Minibinder variants against a thiamine pyrophosphate enzyme domain

The binder covered a largely nonpolar surface on the target, formed by two helical stretches and the strands and loops beside them. Glycines and alanines left part of this surface low and flat, while leucines, a cysteine, a tyrosine and a glutamate stood around it. The target was a thiamine pyrophosphate enzyme N-terminal TPP-binding domain-containing protein from Actinomycetes, and the sequence used may be one domain of it.

Target sequence: MQKETARSVSDGLTDLPFGPYFATPCGILAPLLARLEGRDDYMVIAREDNAVGEAAGAALCGAKPVVLMQNSGFGNSVNALASLVAPYRIPMLLIVSMRGTHADPTPENAGMGKLTEPILQGLGIGYQTLEADHVNDQLLEALRVLDEKHEPYALLVRPDFFGWSA

Starting binder, a 70-residue minibinder with three helices: SIFSGAFAYIVRYLKKIKTKKDFLEAYKTIFKDLDRFKEINKNSPEDVKAADDLMEKVDKVVKELYKLAS

Predicted complex (target, then binder):
């Protein structure tokens, strides 16, 4: 199941004109990251807000960059999203793992678990939660938003989507 | 500035380009994207200025790297 969902998302991304990829370490996303990390356009960035800034550079070069992070890293990136990405309508896909939600009872993550969606709403960034049987349609909608609306978009990943457990 | 990370990426991207043809295509793409971002934010003078300032920095780098391209 987790192999199939990671393959489905990685194949869906790479079959569409997404990239480059800016990844930060994340246990929930690890199966997806493992499938992407062999690519020439895959980069590990130490800080999530720097990843957002570099992705904005890639978007200006005509790419459809993807930033992959945990929701705590999304929290660290709010200033870059609010001051750069949202006001300039920079098209990028944010893939955000949702620690502190659903099957993840970890207390340290509960705050960002509750705040991630309200913050996206406050930023005016559209989003969906990935569903295993709708991955291709969801990636096509993300691509449409980037290309046609010239806006960022987020796909949220539940803790167990790739088989992670606390 | 808010564009410092974006500029750093653009410089690394431009440094990887080998031919003058590909370099000019990349430059045109960056100009087109910045023009679109300026149009989206045309009622915000500070946002238009920030985009223009970024493009001025990109212009300087492009002029230097273009001389080195084949």
């Amino acid at each position: 199941m987790q192999k199939e969902t990671a393959r489905s998302v990685s194949d869906g991304l790479t079959d569409l004109p997404f990239g480059p990829y800016f990844a930060t370490p994340c246990g929930i996303l690890a199966p997806l990251l493992a499938r992407l990390e062999g690519r020439d356009d895959y980069m590990v960035i130490a800080r999530e807000d720097n990843a957002v800034g570099e992705a904005a550079g890639a978007a200006l070069c005509g790419a459809k960059p993807v930033v992959l992070m945990q929701n705590s890293g999304f929290g660290n990136s709010v200033n870059a999203l609010a001051s750069l990405v949202a006001p300039y309508r920079i098209p990028m896909l944010l893939i955000v793992s949702m620690r502190g939600t659903h099957a993840d009872p970890t207390p340290e993550n509960a705050g960002m678990g509750k705040l991630t969606e309200p913050i996206l709403q406050g930023l005016g960034i559209g989003y969906q939660t990935l569903e295993a049987d709708h991955v291709n349609d969801q990636l096509l909608e993300a691509l449409r938003v980037l290309d046609e609306k010239h806006e960022p978009y987020a796909l949220l990943v539940r803790p167990d989507f790739f088989g992670w457990s606390a | 500035s808010i564009f410092s990370g974006a500029f750093a990426y653009i410089v690394r991207y431009l440094k990887k380009i080998k031919t003058k043809k590909d370099f000019l295509e990349a430059y045109k793409t960056i100009f087109k994207d910045l023009d679109r971002f300026k149009e989206i934010n045309k009622n915000s003078p500070e946002d238009v200025k920030a985009a223009d300032d970024l493009m001025e920095k990109v212009d300087k780098v492009v002029k230097e790297l273009y001389k080195l391209a084949s």

All structures and effects on binding were computed, not measured, with each call resting on a prediction model's assessment of the interface. Each mutant was made from the incumbent, the best binder up to that point, and compared with it.

1. Y13→Q replaced a tyrosine in binder helix 1 that lay against target C61. The mutation was a predicted loss. Glutamine found no lasting contact with the target, which suggested that the broad aromatic ring covered the cysteine in a way a flexible, polar amide could not.

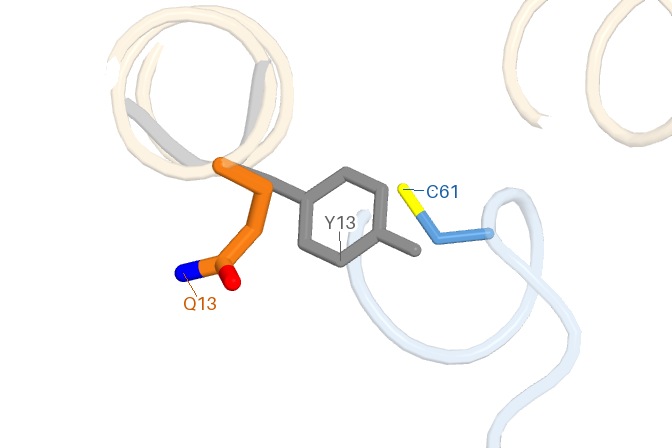
Y13→Q beside target C61, with the old side chain in gray, the new one in orange and the target residue in blue. In every panel, a dashed line is a polar contact in that particular model; a bond that most other predictions lack is treated as absent in the text.

2. I30→L altered a helix 2 residue that also touched target C61. It was computed to be strongly unfavorable. Leucine kept that contact and reached target L60 as well, so the contacts alone did not explain the result. Moving the branch point of the side chain may have spoiled its fit.

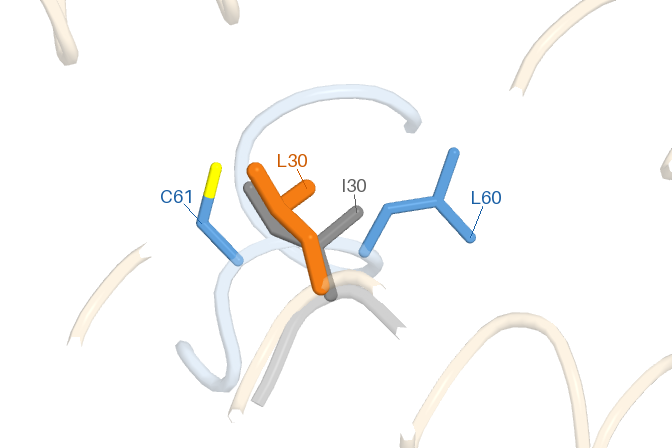
I30→L with target L60 and C61.

3. D33→N removed the charge from a helix 2 aspartate resting on target L60. This was predicted to stabilize the complex, and the mutant became the incumbent. Asparagine stayed against target L60 and added a hydrogen bond to its backbone. An amide can donate a hydrogen bond to a backbone carbonyl, as a carboxylate cannot, and it costs less to bury; both probably contributed.

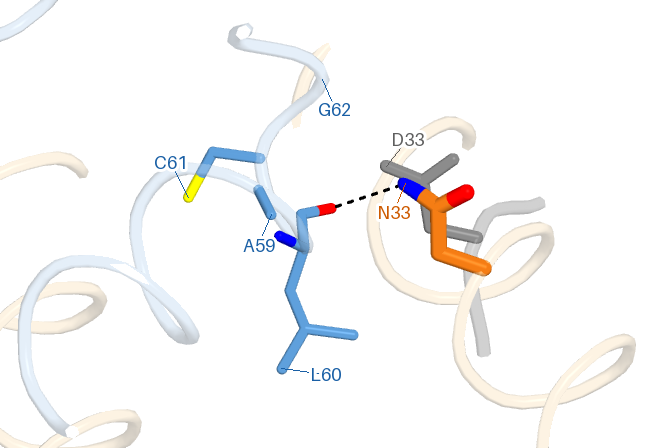
D33→N with target A59, L60, C61 and G62.

4. Y9→W + N33→L changed the new asparagine, bonded to target L60, and a helix 1 tyrosine that spread across target P20, F22, E54, G57, A58 and C61. The pair gave a large predicted loss. The binder could no longer be placed reliably on the target. Tryptophan may have been too bulky, and a leucine side chain cannot form a hydrogen bond, but the two effects were not separated.

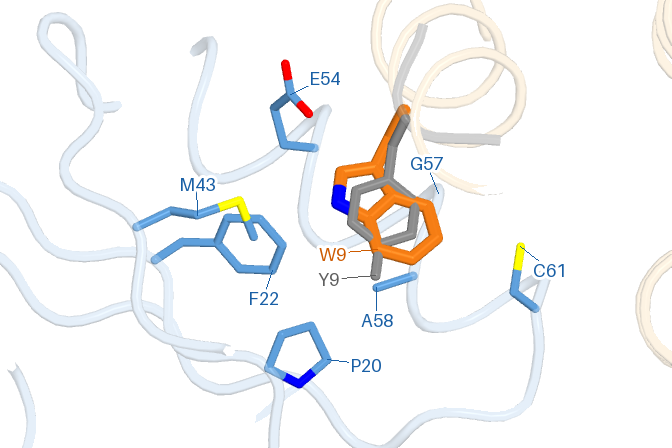
Y9→W among target P20, F22, M43, E54, G57, A58 and C61.

5. G5→R + A6→Q + N33→I involved a glycine that grazed target G53 and E54, an alanine that touched target A56 and shared a backbone hydrogen bond with G53, and the asparagine on target L60. Together they were expected to hurt binding badly. R5 hydrogen-bonded to target N50 and Q6 reached target A56, L60 and L84, but the bonds to the G53 and L60 backbones disappeared. Binder F3 also left target Y88, and binder Y9 left target P20 and F22, as though the larger side chains had displaced helix 1.

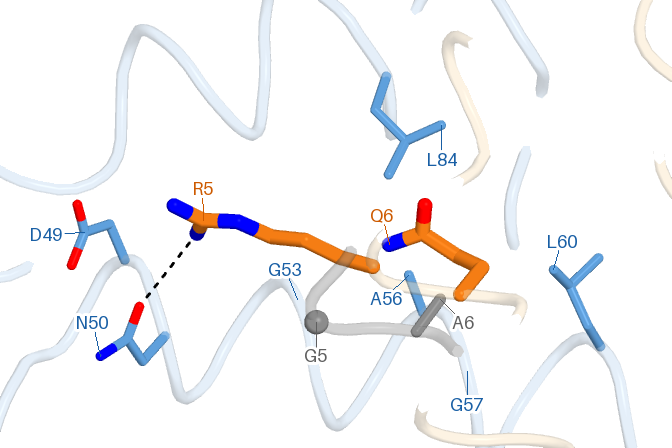
G5→R and A6→Q near target N50, G53, A56, L60 and L84.

6. I2→A + F3→R + A6→T reworked the binder's N-terminal end, where I2 touched target Y88, F3 touched target L84 and Y88, and A6 sat on target G53 and A56. The combination was computed to be unfavorable. A2 now met target A80, R3 hydrogen-bonded to the backbone of target S83, and T6 added a side-chain bond to the backbone of target G53. These polar contacts apparently did not repay the lost nonpolar cover over target L84 and Y88.

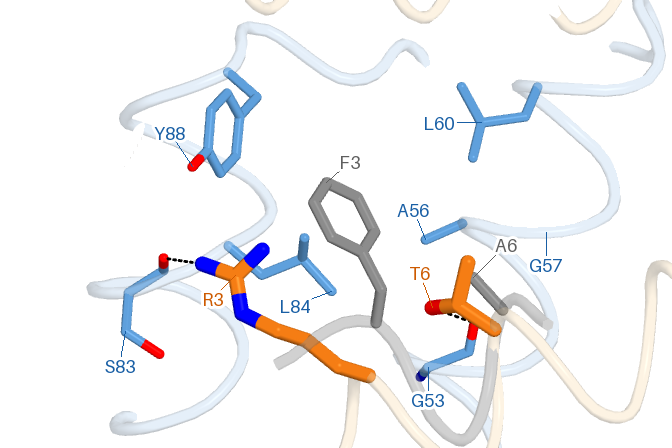
F3→R and A6→T near target G53, A56, S83, L84 and Y88.

7. Y9→H put a smaller ring in place of the tyrosine that stretched from target P20 and F22 to C61. A predicted loss followed. Histidine held on to target F22, E54, G57 and A58 but not P20 or C61, so it was probably too short or too polar to fill the site.

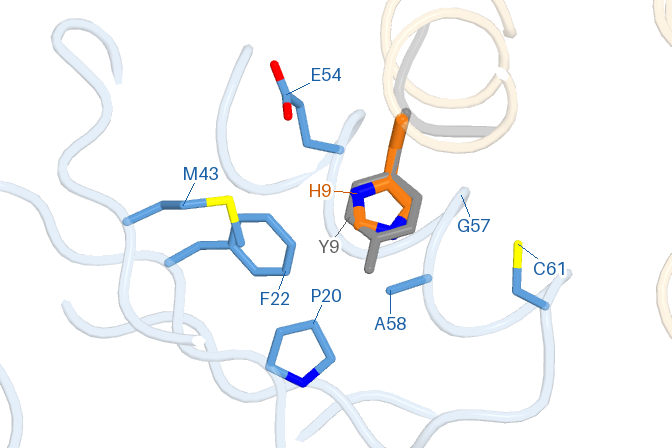
Y9→H among target P20, F22, E54, G57, A58 and C61.

8. F3→S + R12→L + R36→L replaced the phenylalanine on target L84 and Y88, the arginine in a salt bridge with target E54, and the arginine against target H150. The set was predicted to destabilize the complex severely. No dependable binding arrangement emerged, so there were no new contacts to read. Losing an aromatic contact and a charge pair at once was a plausible cause, though no single mutation could be blamed.

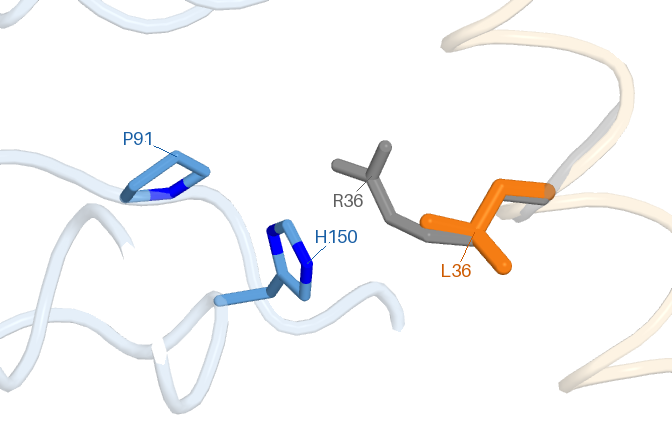
R36→L, overlaid on the incumbent's pose, with target P91 and H150.

9. A6→Q, this time alone, lengthened the alanine that sat on target G53 and A56. The predicted loss was large. Glutamine kept the backbone hydrogen bond and touched target A56, G57 and L84, while binder I2 came off target Y88. The two backbones ran close together here, likely leaving a long polar side chain crowded and short of hydrogen-bond partners.

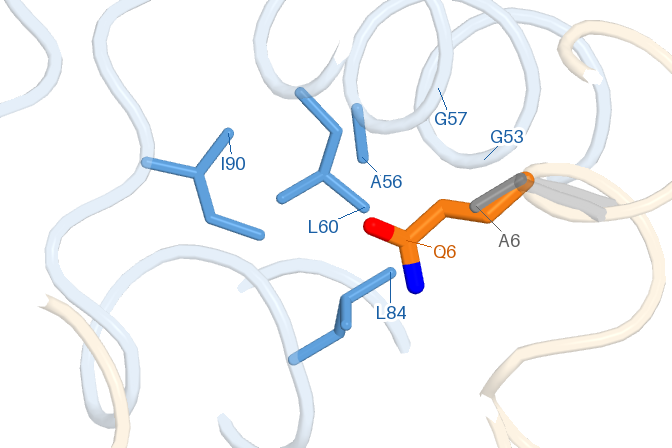
A6→Q with target G53, A56, G57, L60, L84 and I90.

10. A6→L + I30→L placed leucines at the alanine on target G53 and A56 and the isoleucine on target C61. The mutant was computed to be far less favorable than the incumbent. Both leucines touched more of the target, including L60, but contacts shifted around them: binder N33 lost its packing against target L60, and binder T29 left target C61. I30→L had already been costly alone, so the share due to A6→L remained unknown.

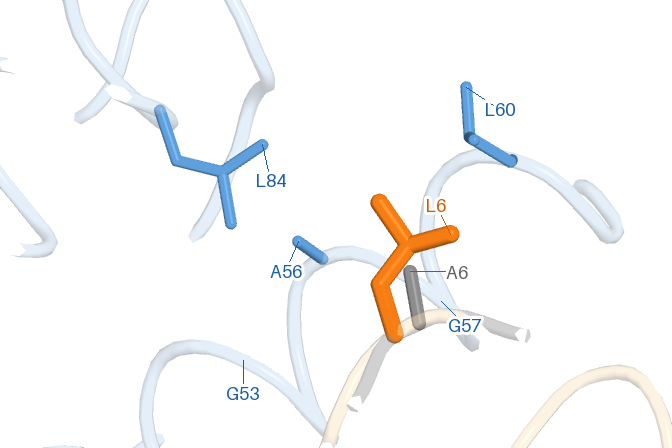
A6→L with target G53, A56, G57, L60 and L84.

11. F37→L + N41→M changed the far end of helix 2, where the phenylalanine lay on target L60, Y88 and I90 and the asparagine only brushed target P87 and Y88. The result was a predicted gain, and both mutations were carried forward. L37 kept target L60 and I90, while M41 and binder I40 settled against target Y88, which binder I2 and F3 released. Methionine probably suited the aromatic ring better than a short amide did, although neither mutation was tested alone.

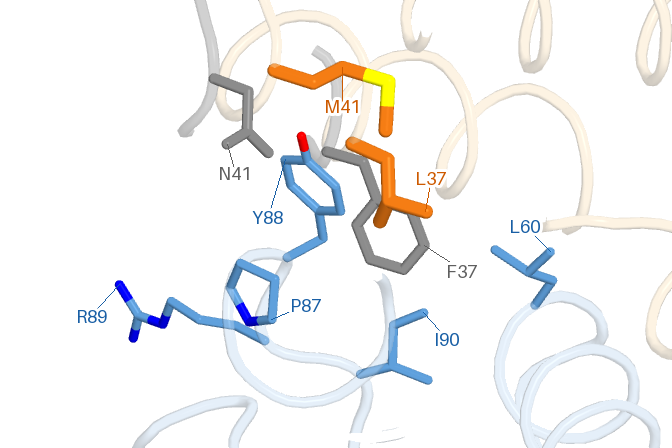
F37→L and N41→M with target L60, P87, Y88, R89 and I90.

12. I10→Y enlarged a helix 1 residue that touched target G57 in the new incumbent. It was expected to hurt binding considerably. Tyrosine reached target C61 as well as G57, but binder F3 and L34 both lost target L60, and binder Y9 lost target M43. The ring seemed to gain its extra contact by disturbing its neighbors.

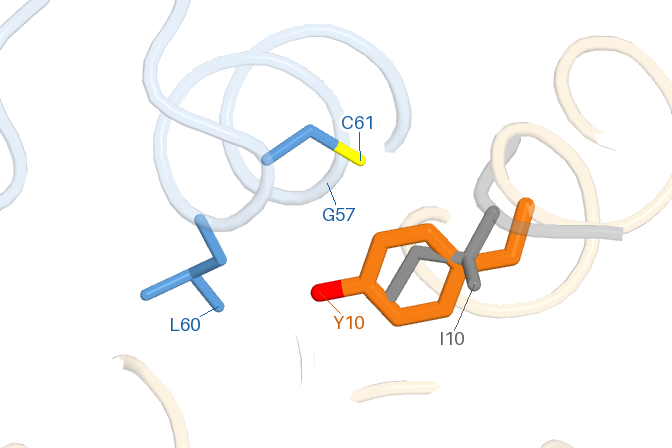
I10→Y with target G57, L60 and C61.

13. A6→V added modest bulk to the alanine, whose steady contact was now the backbone hydrogen bond with target G53. Predicted binding was essentially unchanged, and alanine was retained. Valine lay against target G57 without that bond; binder I2 regained target Y88, while binder F3 left target L60 and binder I10 left target G57. A compact nonpolar side chain thus appeared tolerable where glutamine had not been.

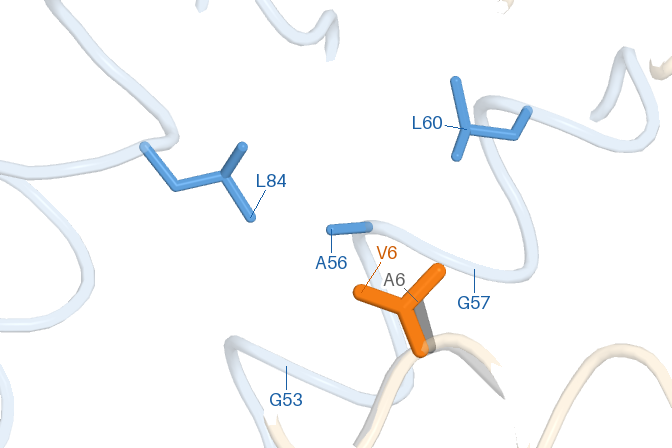
A6→V with target G53, A56, G57, L60 and L84.

14. Y9→F + I30→K + I40→M altered the tyrosine spanning target P20 to C61 and the isoleucines on target C61 and Y88, respectively. This was predicted to destabilize the complex greatly. K30 touched target C61 and formed a backbone hydrogen bond with it, and M40 touched target Y88 and R89, yet binder F9, Y13 and T29 all lost the cysteine. A charge beside that nonpolar spot may have been responsible, but the missing tyrosine hydroxyl and the methionine could not be ruled out.

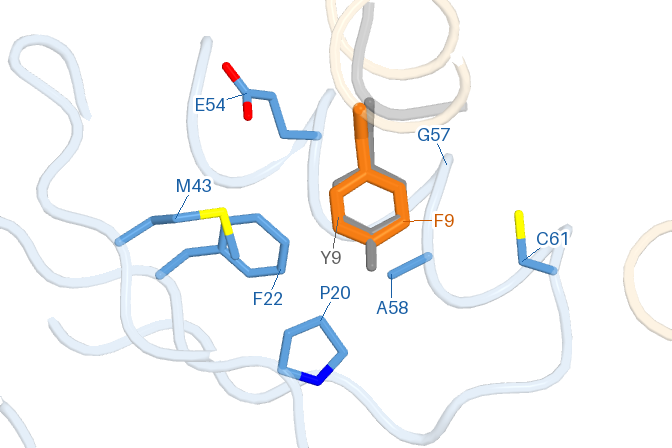
Y9→F among target P20, F22, M43, E54, G57, A58 and C61.

15. F3→L + A6→E replaced the phenylalanine on target L60 and L84 and the alanine bonded to target G53. The two were computed to be highly unfavorable. L3 only skimmed target L84, and E6 lay against target A56, G57 and L60 without the backbone bond. Burying a carboxylate among nonpolar residues was probably costly, and the smaller residue at position 3 may have added to the damage.

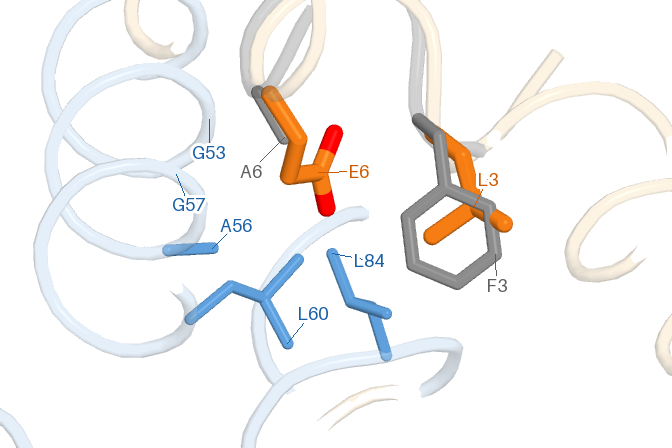
F3→L and A6→E with target G53, A56, G57, L60 and L84.

16. Y27→K + D47→Y + A69→L changed a helix 3 aspartate that touched and hydrogen-bonded to target Y88, along with two residues that had no persistent target contact. The set was expected to help, and it became the incumbent. Y47 lay along target S83, P87 and Y88, bonding to the S83 backbone through its hydroxyl and to Y88 through its own backbone. K27 and L69 stayed off the target. The tyrosine was therefore the likeliest source of the gain, though the other two could have acted through the binder's fold.

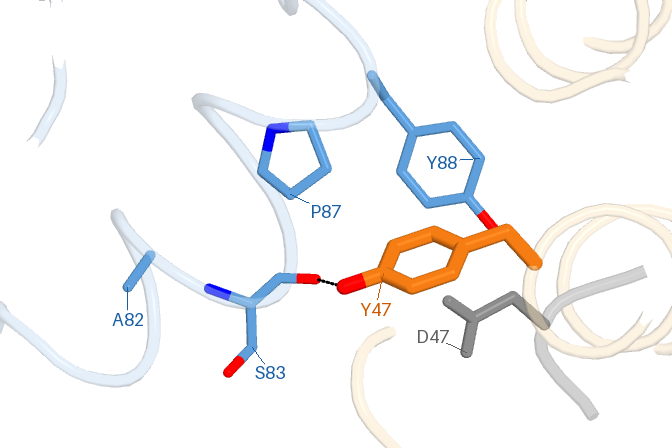
D47→Y with target A82, S83, P87 and Y88.

Mutant 16 was the best design overall, carrying Y27→K + D33→N + F37→L + N41→M + D47→Y + A69→L. It represented a large predicted gain over the starting binder, and its interface was modelled with confidence.

Final sequence: SIFSGAFAYIVRYLKKIKTKKDFLEAKKTIFKNLDRLKEIMKNSPEYVKAADDLMEKVDKVVKELYKLLS

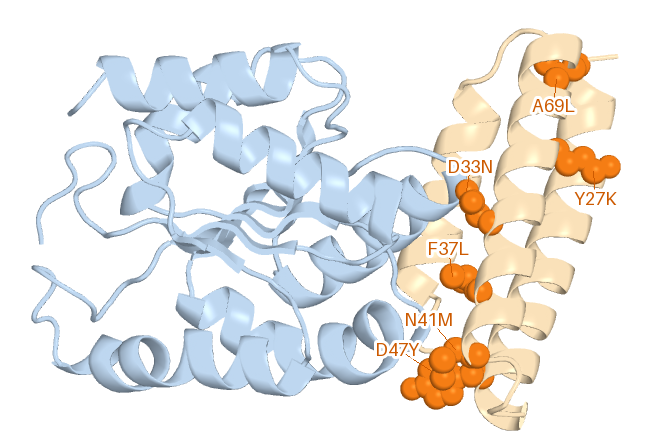
The final complex, with the target in pale blue, the binder in pale orange and side chains that differ from the start as orange spheres.

On binder helix 1, the predictions favored a small residue at position 6, alanine or valine, where the chain passed close to target G53 and G57. They preferred tyrosine at 9 across the patch from target P20 to C61, isoleucine at 10, and tyrosine at 13 over target C61. Binder F3 on target L84 and Y88, and binder R12 paired with target E54, also belonged to the favored interface, although they were changed only in combinations.

On helices 2 and 3, the predictions favored isoleucine at 30 against target C61 and a neutral hydrogen-bond donor, asparagine, at 33 for the backbone of target L60. Around target P87 and Y88 they favored nonpolar and aromatic cover from binder L37, M41 and Y47, each introduced alongside other mutations. They argued against a long polar side chain at 6, histidine at 9, a bulky ring at 10, glutamine at 13 and leucine at 30, and less directly against charges at 6 and 30. Reaching more target residues was not enough, particularly when neighboring side chains lost their own contacts in exchange.